The target is the HigA family addiction module antidote protein: MKDLQDMVHGRKTRPAHPGEVISDILEDLEMTQTNFAEILGVSRRTVNEIIQGRRPVTVDMAIRIGKALGNGPQLWLNLQQKVDIWDAIQAHEEDYSKVTTIAS

The starting design is an antibody Fv, numbered sequentially along each chain: VH: EVQLVQSGAEVKKPGASVKVSCKASGYDFRKSTIHWVRQAPGQGLEWIGGIIILVDRTYYRRKFQGRVTMTADTSTSTVYMELSSLRSEDTAVYYCARVFTSFGHKGNALDYWGQGTLVTVSS VL: DVQVTQSPSSLSASVGDRVTITCRSSQSVEDSHDDSVVSWYLHKPGKAPQLLIYDGSNRLSGVPDRFSGSGSGTDFTLTISSLQPEDFATYYCLQTLGSLSTFGQGTKVEIK

Modelled complex:
């Protein structure tokens, strides 16, 4: 992938934060943020900040969430990585555009 | 119509145990959380603890840790609270209550309550 | 442990009065920004408590709009804008911190 737009797959808007997916899952399970935090062994503040998109899903949190929900850590890390790439490109597009591809 | 129906009044001696039942109907019992609250004569409400039924996870106020056990039987949609080593100050009306769920699901407010179970501990 | 104190412990009021009850905790119950875990209950003798307000300011469906909740940090308030005959009862706040919850001691609202 050589063009910055290819790295975001032609997107025009920010990818969904993993917190949006977690929020949808908690609604389907009828589980409060308080109870999910108890299950994860973290504060409710941590859960709320992730759901609101103000805190990233770290490797530690991806493991906790992946074990609790039975879908493993990679899903959560991938969702977070998509957001991180988008945010970086939006904030530093000019700098990244100066990087030259070494292709043959 | 959500309903929580508790077992009948109990009279116990100090040192005994009591097990109060709370039968739920009118909603998906497995996706619920049940809390227990008591009120001693002339006193306010006192929160005891709760059980997250979906994952069989309990949490108790430190004051009750070691004396209280909460369990759920999904086949009968019933939650139980057992309190051991009873003392006269455990005389109270005991309530089960369901944690409210709505869009946004933040805190553990209690929307539906059982009718209460009087437990009297006397020598 | 978190301690929760309601003020006043009791009050006398007439039908139509505006009533304000406060709930103060020894620690902040407000988590992050727009997020509150304080709930308010009405309790009459011989009956189970009734939920009025959840998450600080949200009325439960079917609760009259004369009931409102507000507050932040350590101080939370229940307001009854125009007291009705059915509102004479004892009111409790419930504060949740982590997985644990604590009731205030209660506020008895009596007819003057």
């Amino acid at each position: 992938m050589k063009d910055l737009q290819d790295m975001v797959h032609g997107r025009k808007t920010r990818p969904a934060h993993p917190g949006e997916v977690i929020s949808d899952i908690l609604e389907d399970l009828e589980m409060t943020q308080t109870n999910f935090a108890e299950i994860l062994g973290v504060s409710r503040r941590t859960v709320n900040e992730i759901i609101q998109g103000r805190r990233p899903v770290t490797v530690d949190m991806a493991i906790r969430i992946g074990k609790a929900l039975g879908n493993g850590p990679q899903l959560w890390l991938n969702l977070q990585q998509k957001v991180d790439i988008w945010d970086a490109i939006q904030a530093h597009e000019e700098d990244y555009s100066k990087v030259t591809t070494i292709a043959s | 119509e959500v309903q929580l129906v508790q077992s009948g009044a109990e009279v116990k001696k100090p040192g005994a145990s009591v097990k109060v039942s709370c039968k739920a109907s009118g909603y998906d019992f497995r996706k619920s959380t049940i809390h227990w609250v008591r009120q001693a004569p002339g006193q306010g409400l006192e929160w005891i603890g709760g059980i997250i039924i979906l994952v069989d996870r309990t949490y108790y106020r430190r004051k009750f840790q070691g004396r209280v056990t909460m369990t759920a039987d999904t086949s009968t949609s019933t939650v139980y609270m057992e309190l051991s080593s009873l003392r006269s100050e455990d005389t109270a009306v005991y309530y089960c209550a369901r944690v409210f769920t709505s869009f946004g699901h933040k805190g553990n407010a209690l929307d539906y309550w059982g009718q209460g179970t009087l437990v009297t501990v006397s020598s | 442990d978190v301690q929760v104190t309601q003020s006043p412990s009791s009050l006398s009021a007439s039908v139509g009065d505006r009533v304000t009850i406060t709930c103060r905790s020894s620690q902040s119950v407000e988590d992050s920004h727009d997020d509150s875990v304080v709930s308010w209950y009405l309790h009459k003798p011989g009956k189970a408590p009734q939920l009025l307000i959840y998450d600080g300011s949200n009325r439960l469906s079917g609760v009259p709009d004369r009931f409102s909740g507000s507050g932040s940090g350590t101080d939370f308030t229940l307001t009854i804008s125009s007291l009705q005959p059915e509102d004479f009862a004892t009111y409790y706040c419930l504060q949740t911190l982590g997985s644990l919850s604590t009731f205030g001691q209660g506020t008895k609202v009596e007819i003057k």

All structures and binding changes described here are computational predictions, not experimental observations.

The first variant combines heavy-chain H105V in CDR-H3 with light-chain D35W in CDR-L1, and is predicted to bind far worse than the starting design. The histidine rests against target T32 and shares a backbone hydrogen bond with target Q33, while the aspartate forms a salt bridge with target R44. Replacing that charge with a bulky ring is a plausible cost, but the variant has no reliable structure, and the effects of the two mutations cannot be separated.

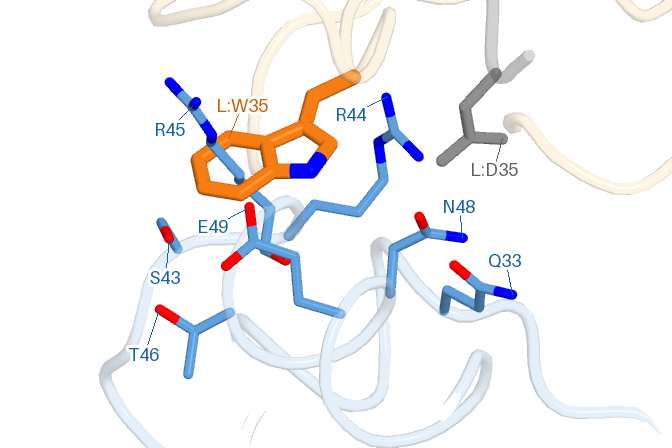
Light-chain D35W is overlaid on the earlier pose near target S43, R44 and R45, with the old side chain gray, the new one orange and target residues blue. Each close-up shows one of several predicted models, with close polar atoms joined by dashes; the discussion ignores those that don't recur across predictions.

Together, heavy-chain F103K in CDR-H3 and light-chain H33Q in CDR-L1 make predicted binding stronger. The lysine lies against target E27, as the phenylalanine does, and may suit that acidic neighbor better. The glutamine makes a backbone hydrogen bond to target R45, where the histidine has no stable contact. Either mutation could account for the gain, which comes even though heavy-chain K106 now sits near the like charge of target R44. This variant becomes the working design.

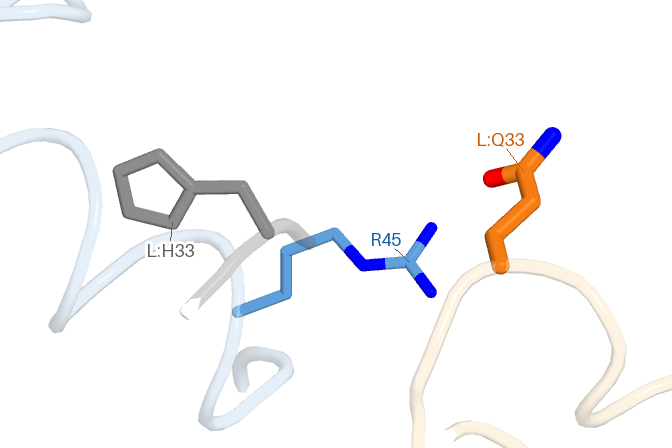
Light-chain H33Q is shown with target R45, the earlier binder overlaid on the new pose.

For heavy-chain K106S in CDR-H3, the computed verdict is neutral. Serine keeps the backbone hydrogen bonds to target T34, touches target Q33 and replaces the like-charge approach to target R44 with a hydrogen bond. Relieving the repulsion is apparently not sufficient, and the mutation is not retained.

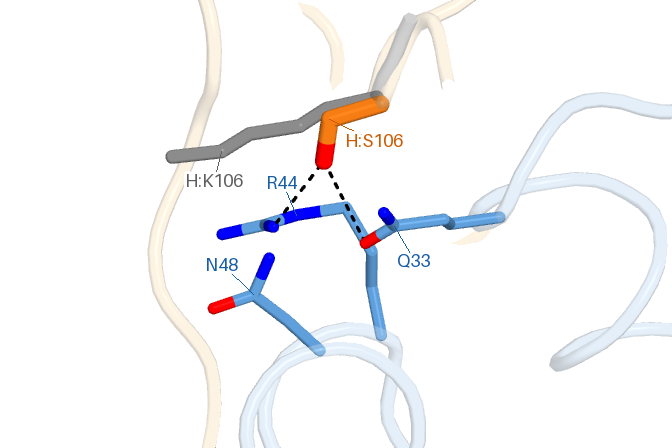
Heavy-chain K106S is shown with target Q33, R44 and N48.

The heavy-chain I52W variant, altered in CDR-H2, is expected to bind far less avidly than the working design. Isoleucine fits against target N35 and I39, whereas the tryptophan variant cannot be placed on the target with confidence. The space beside this helix is probably too small for an indole ring, and isoleucine stays.

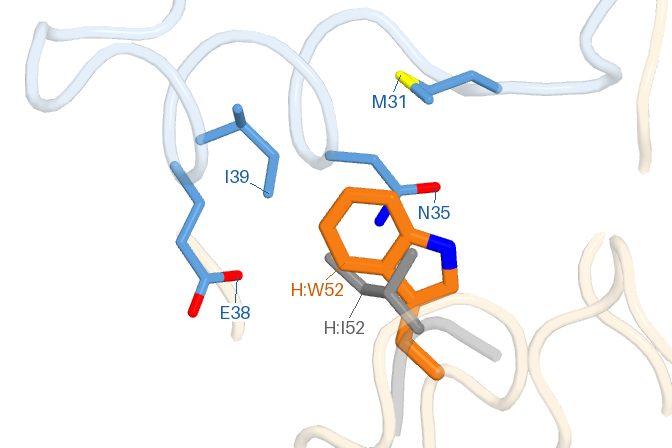
Heavy-chain I52W is shown with target M31, N35, E38 and I39.

Heavy-chain T101K in CDR-H3 can be called neutral for predicted binding. Lysine preserves the threonine's contact with target E30 and adds a salt bridge to it, while heavy-chain K103 gains another with target E27. Such ion pairs may barely repay the cost of displacing water from their charges. The working design keeps threonine.

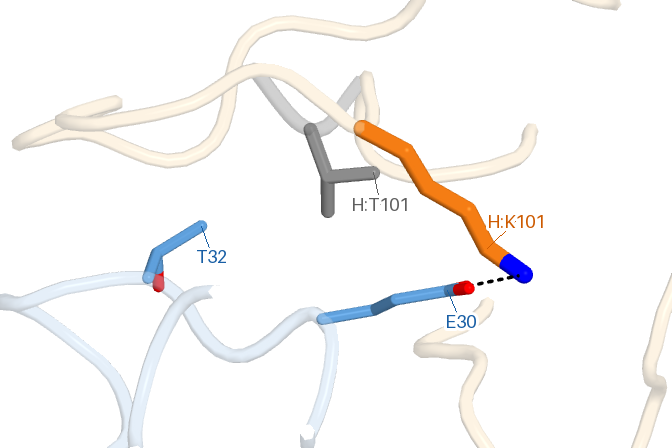
Heavy-chain T101K is shown with target E30 and T32.

The heavy-chain K106Q variant binds the target better, according to the prediction. Glutamine retains the backbone hydrogen bonds to target T34 and removes the positive charge beside target R44. It also lies against target Q33 and N48 and hydrogen-bonds to both R44 and N48. Elsewhere, salt bridges form from heavy-chain K103 to target E27 and from light-chain D34 to target R44. Since serine removes the same charge without benefit, the advantage plausibly comes from a neutral side chain long enough to reach both partners. K106Q is carried forward.

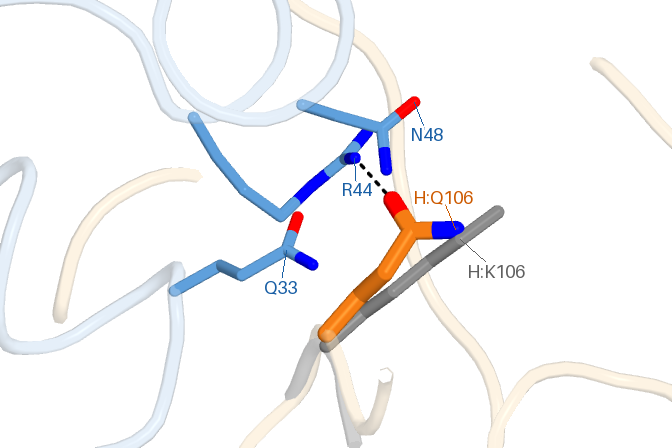
Heavy-chain K106Q is shown with target Q33, R44 and N48.

Light-chain V37Q in CDR-L1 makes no appreciable difference to modelled binding. Both side chains rest against target R44, and the amide finds no hydrogen bond there. Added contacts from heavy-chain H105 to target T32 and from light-chain D35 to target R45 bring no evident benefit, and valine remains.

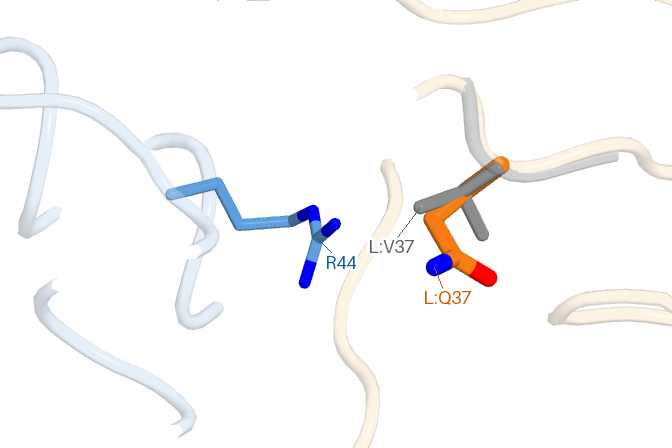
Light-chain V37Q is shown with target R44.

For heavy-chain T33N in CDR-H1 paired with heavy-chain H105G, the computed verdict is a large loss. Asparagine keeps the threonine's hydrogen bond to target N35, and glycine bonds through its backbone to target Q33, which the histidine now only grazes. Although CDR-H3 gains other contacts, the heavy chain loses the salt bridges from R57 to target E38 and from K103 to target E27, along with the hydrogen bond from Y59 to target N35. The interface may have shifted, through either mutation or both. Neither is kept.

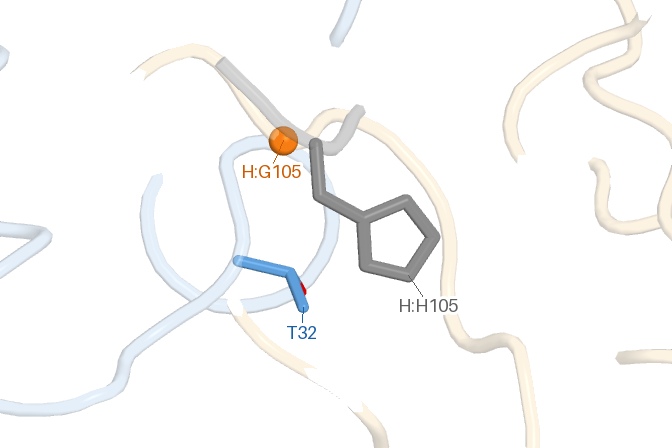
Heavy-chain H105G is shown with target T32.

The variant carrying heavy-chain I52T and Y59F, both in CDR-H2, is expected to bind much less avidly than the working design. The smaller threonine scarcely reaches target N35, and phenylalanine lacks the hydroxyl that bonds to it. Hydrogen bonds also disappear between heavy-chain N108 and target N35, and from heavy-chain R57 and light-chain S99 to target E38. These contacts appear to support one another, though neither mutation can be blamed alone. The pair is set aside.

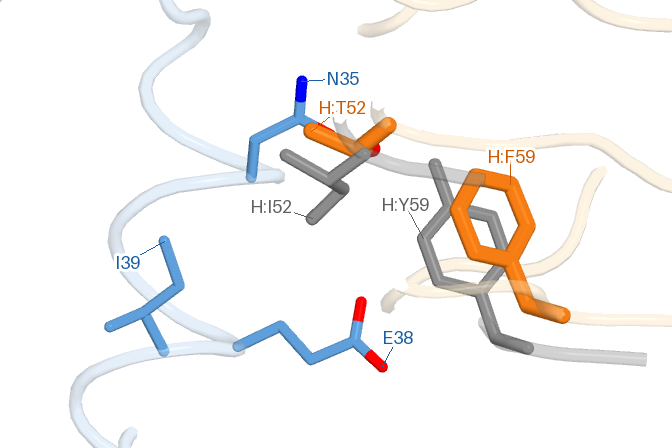
Heavy-chain I52T and Y59F are shown with target N35, E38 and I39.

Heavy-chain K31I in CDR-H1 counts as a setback for predicted binding. Lysine hydrogen-bonds to the backbone of target D28 and lies along target L29 and E30, while isoleucine keeps only the E30 contact. This end of a target helix seems to favor a long hydrogen-bond donor over a branched hydrocarbon, and lysine is retained.

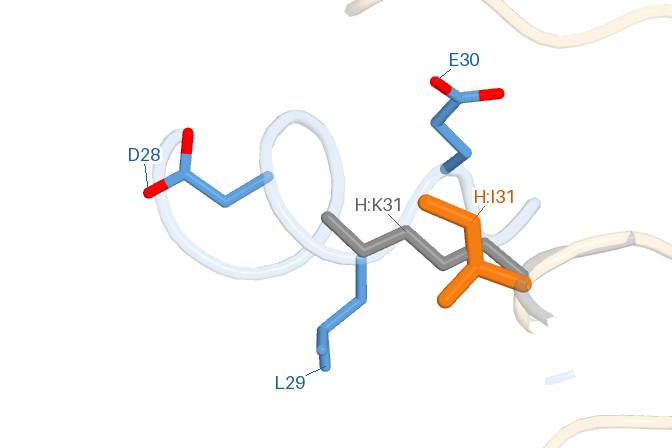
Heavy-chain K31I is shown with target D28, L29 and E30.

The heavy-chain N108S variant, altered in CDR-H3, is predicted to bind worse. Asparagine links target T32 and N35 by hydrogen bonds while resting on target T34. Serine makes neither bond and only brushes T34, presumably because it is too short to span the site. A new contact between heavy-chain H105 and target T32 does not compensate, and asparagine stays.

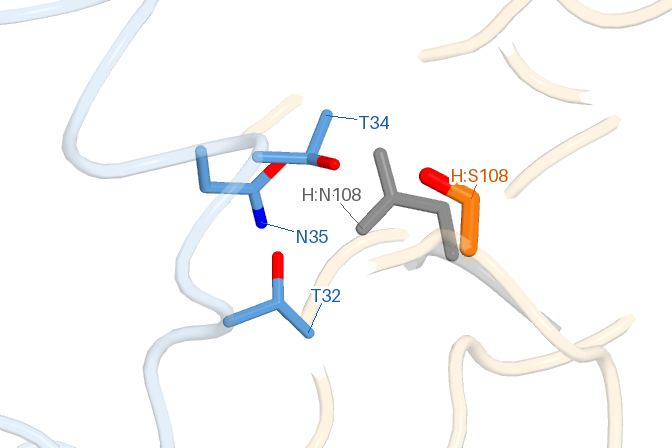
Heavy-chain N108S is shown with target T32, T34 and N35.

Heavy-chain H105Q, combined with light-chain S99K in CDR-L3, leaves modelled binding about the same. Glutamine engages more closely than histidine, touching target T32 and sharing a backbone hydrogen bond with target Q33. Lysine stays against target E38 but gives up the serine's hydrogen bond without forming a salt bridge, and heavy-chain K103 loses its bridge to target E27. Gains and losses may cancel, and neither mutation is adopted.

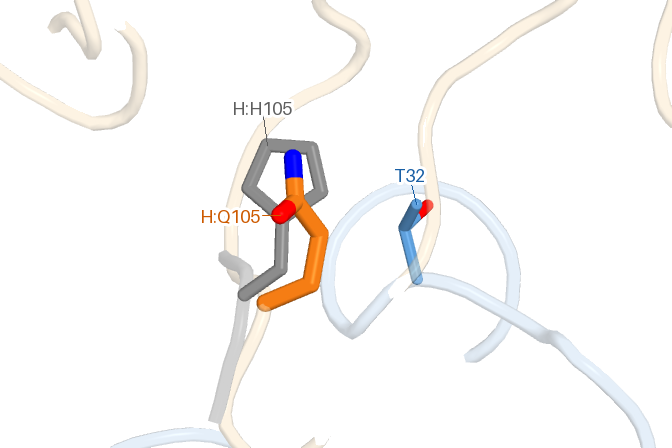
Heavy-chain H105Q is shown with target T32.

For heavy-chain R57M in CDR-H2, the computed verdict is a loss. Arginine holds target E38 by a salt bridge and a hydrogen bond to its backbone. Methionine offers only packing against target E38 and I39, and light-chain S99 also loses its hydrogen bond to that glutamate. Nonpolar contact seems a poor substitute at this acidic site, so arginine remains.

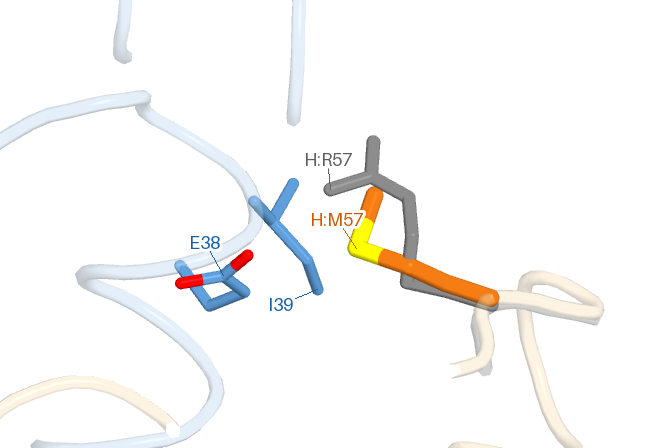
Heavy-chain R57M is shown with target E38 and I39.

The heavy-chain Q106N variant is expected to bind less avidly than the working design. One methylene shorter, asparagine keeps the hydrogen bonds to target T34 and N48 but merely touches target R44, which also loses its salt bridge with light-chain D34. Serine at this position thus bonds to target R44 and asparagine to target N48, which supports the inference that glutamine benefits from bonding to both. Glutamine is retained.

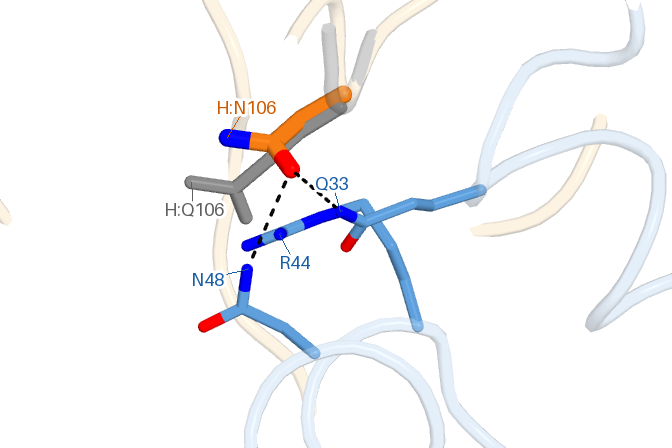
Heavy-chain Q106N is shown with target Q33, R44 and N48.

Heavy-chain H105T can be called a winner for predicted binding. Where histidine only skims target T32 and Q33, threonine forms a backbone-to-backbone hydrogen bond with Q33. Glycine and glutamine also make that bond in variants that do not improve, although each comes with a second mutation, as does the similarly shaped valine. The contacts therefore leave threonine's advantage partly unexplained. H105T enters the working design.

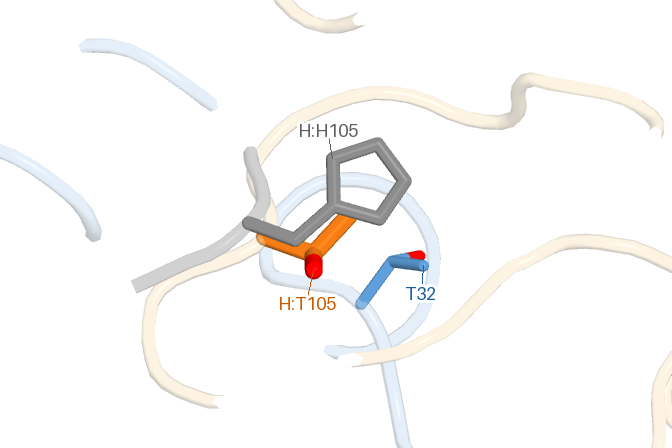
Heavy-chain H105T is shown with target T32.

The variant combining heavy-chain R57Q with light-chain D35G binds far worse in the prediction. Glutamine loses the arginine's salt bridge and hydrogen bond to target E38. Glycine loses the aspartate's salt bridge to target R45 and its backbone hydrogen bond to target R44, and light-chain Q33 no longer bonds to target S43. Removing complementary charges at two sites probably explains the size of the loss, but the share of each is unknown. Both mutations are discarded.

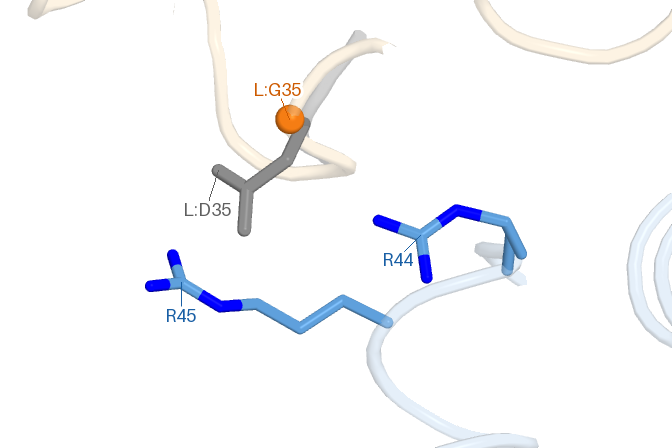
Light-chain D35G is shown with target R44 and R45.

The best design of the series carries heavy-chain F103K, H105T and K106Q with light-chain H33Q, and is predicted to bind far better than the starting design, through a confidently modelled interface. Its sequence is: VH: EVQLVQSGAEVKKPGASVKVSCKASGYDFRKSTIHWVRQAPGQGLEWIGGIIILVDRTYYRRKFQGRVTMTADTSTSTVYMELSSLRSEDTAVYYCARVFTSKGTQGNALDYWGQGTLVTVSS VL: DVQVTQSPSSLSASVGDRVTITCRSSQSVEDSQDDSVVSWYLHKPGKAPQLLIYDGSNRLSGVPDRFSGSGSGTDFTLTISSLQPEDFATYYCLQTLGSLSTFGQGTKVEIK

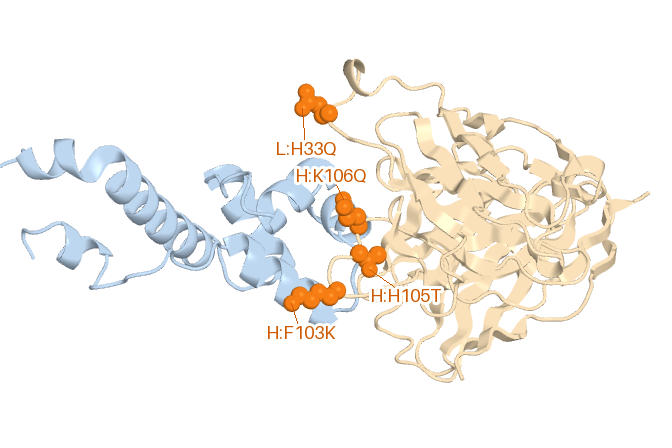
The whole final complex is shown with the target pale blue, the binder pale orange and the side chains that differ from the start as orange spheres.

Taken together, the predictions favor a closely fitted polar network on the target helix bearing T34, N35 and E38. Heavy-chain T33, Y59 and N108 supply hydrogen bonds to target N35, with a medium-sized hydrophobic residue, heavy-chain I52, alongside. Target E38 is best met by the positive charge of heavy-chain R57, and the backbone of target D28 by a long donor such as heavy-chain K31. In CDR-H3, the preferred residues are threonine at heavy-chain 105 and glutamine at 106, whose backbones pair with target Q33 and T34 while the neutral amide reaches target R44 and N48. Acidic light-chain D34 and D35 complement target R44 and R45.

The predictions disfavor a bulky ring at heavy-chain 52, nonpolar replacements at heavy-chain 31 and 57, and shortening of the amides at heavy-chain 106 and 108. Replacing heavy-chain T33, heavy-chain Y59 or light-chain D35 also looks risky, although that evidence comes only from paired mutations. Added charge at heavy-chain 101 or polarity at light-chain 37 brings no expected gain, which suggests that a polar side chain helps only where its length and position suit its partners.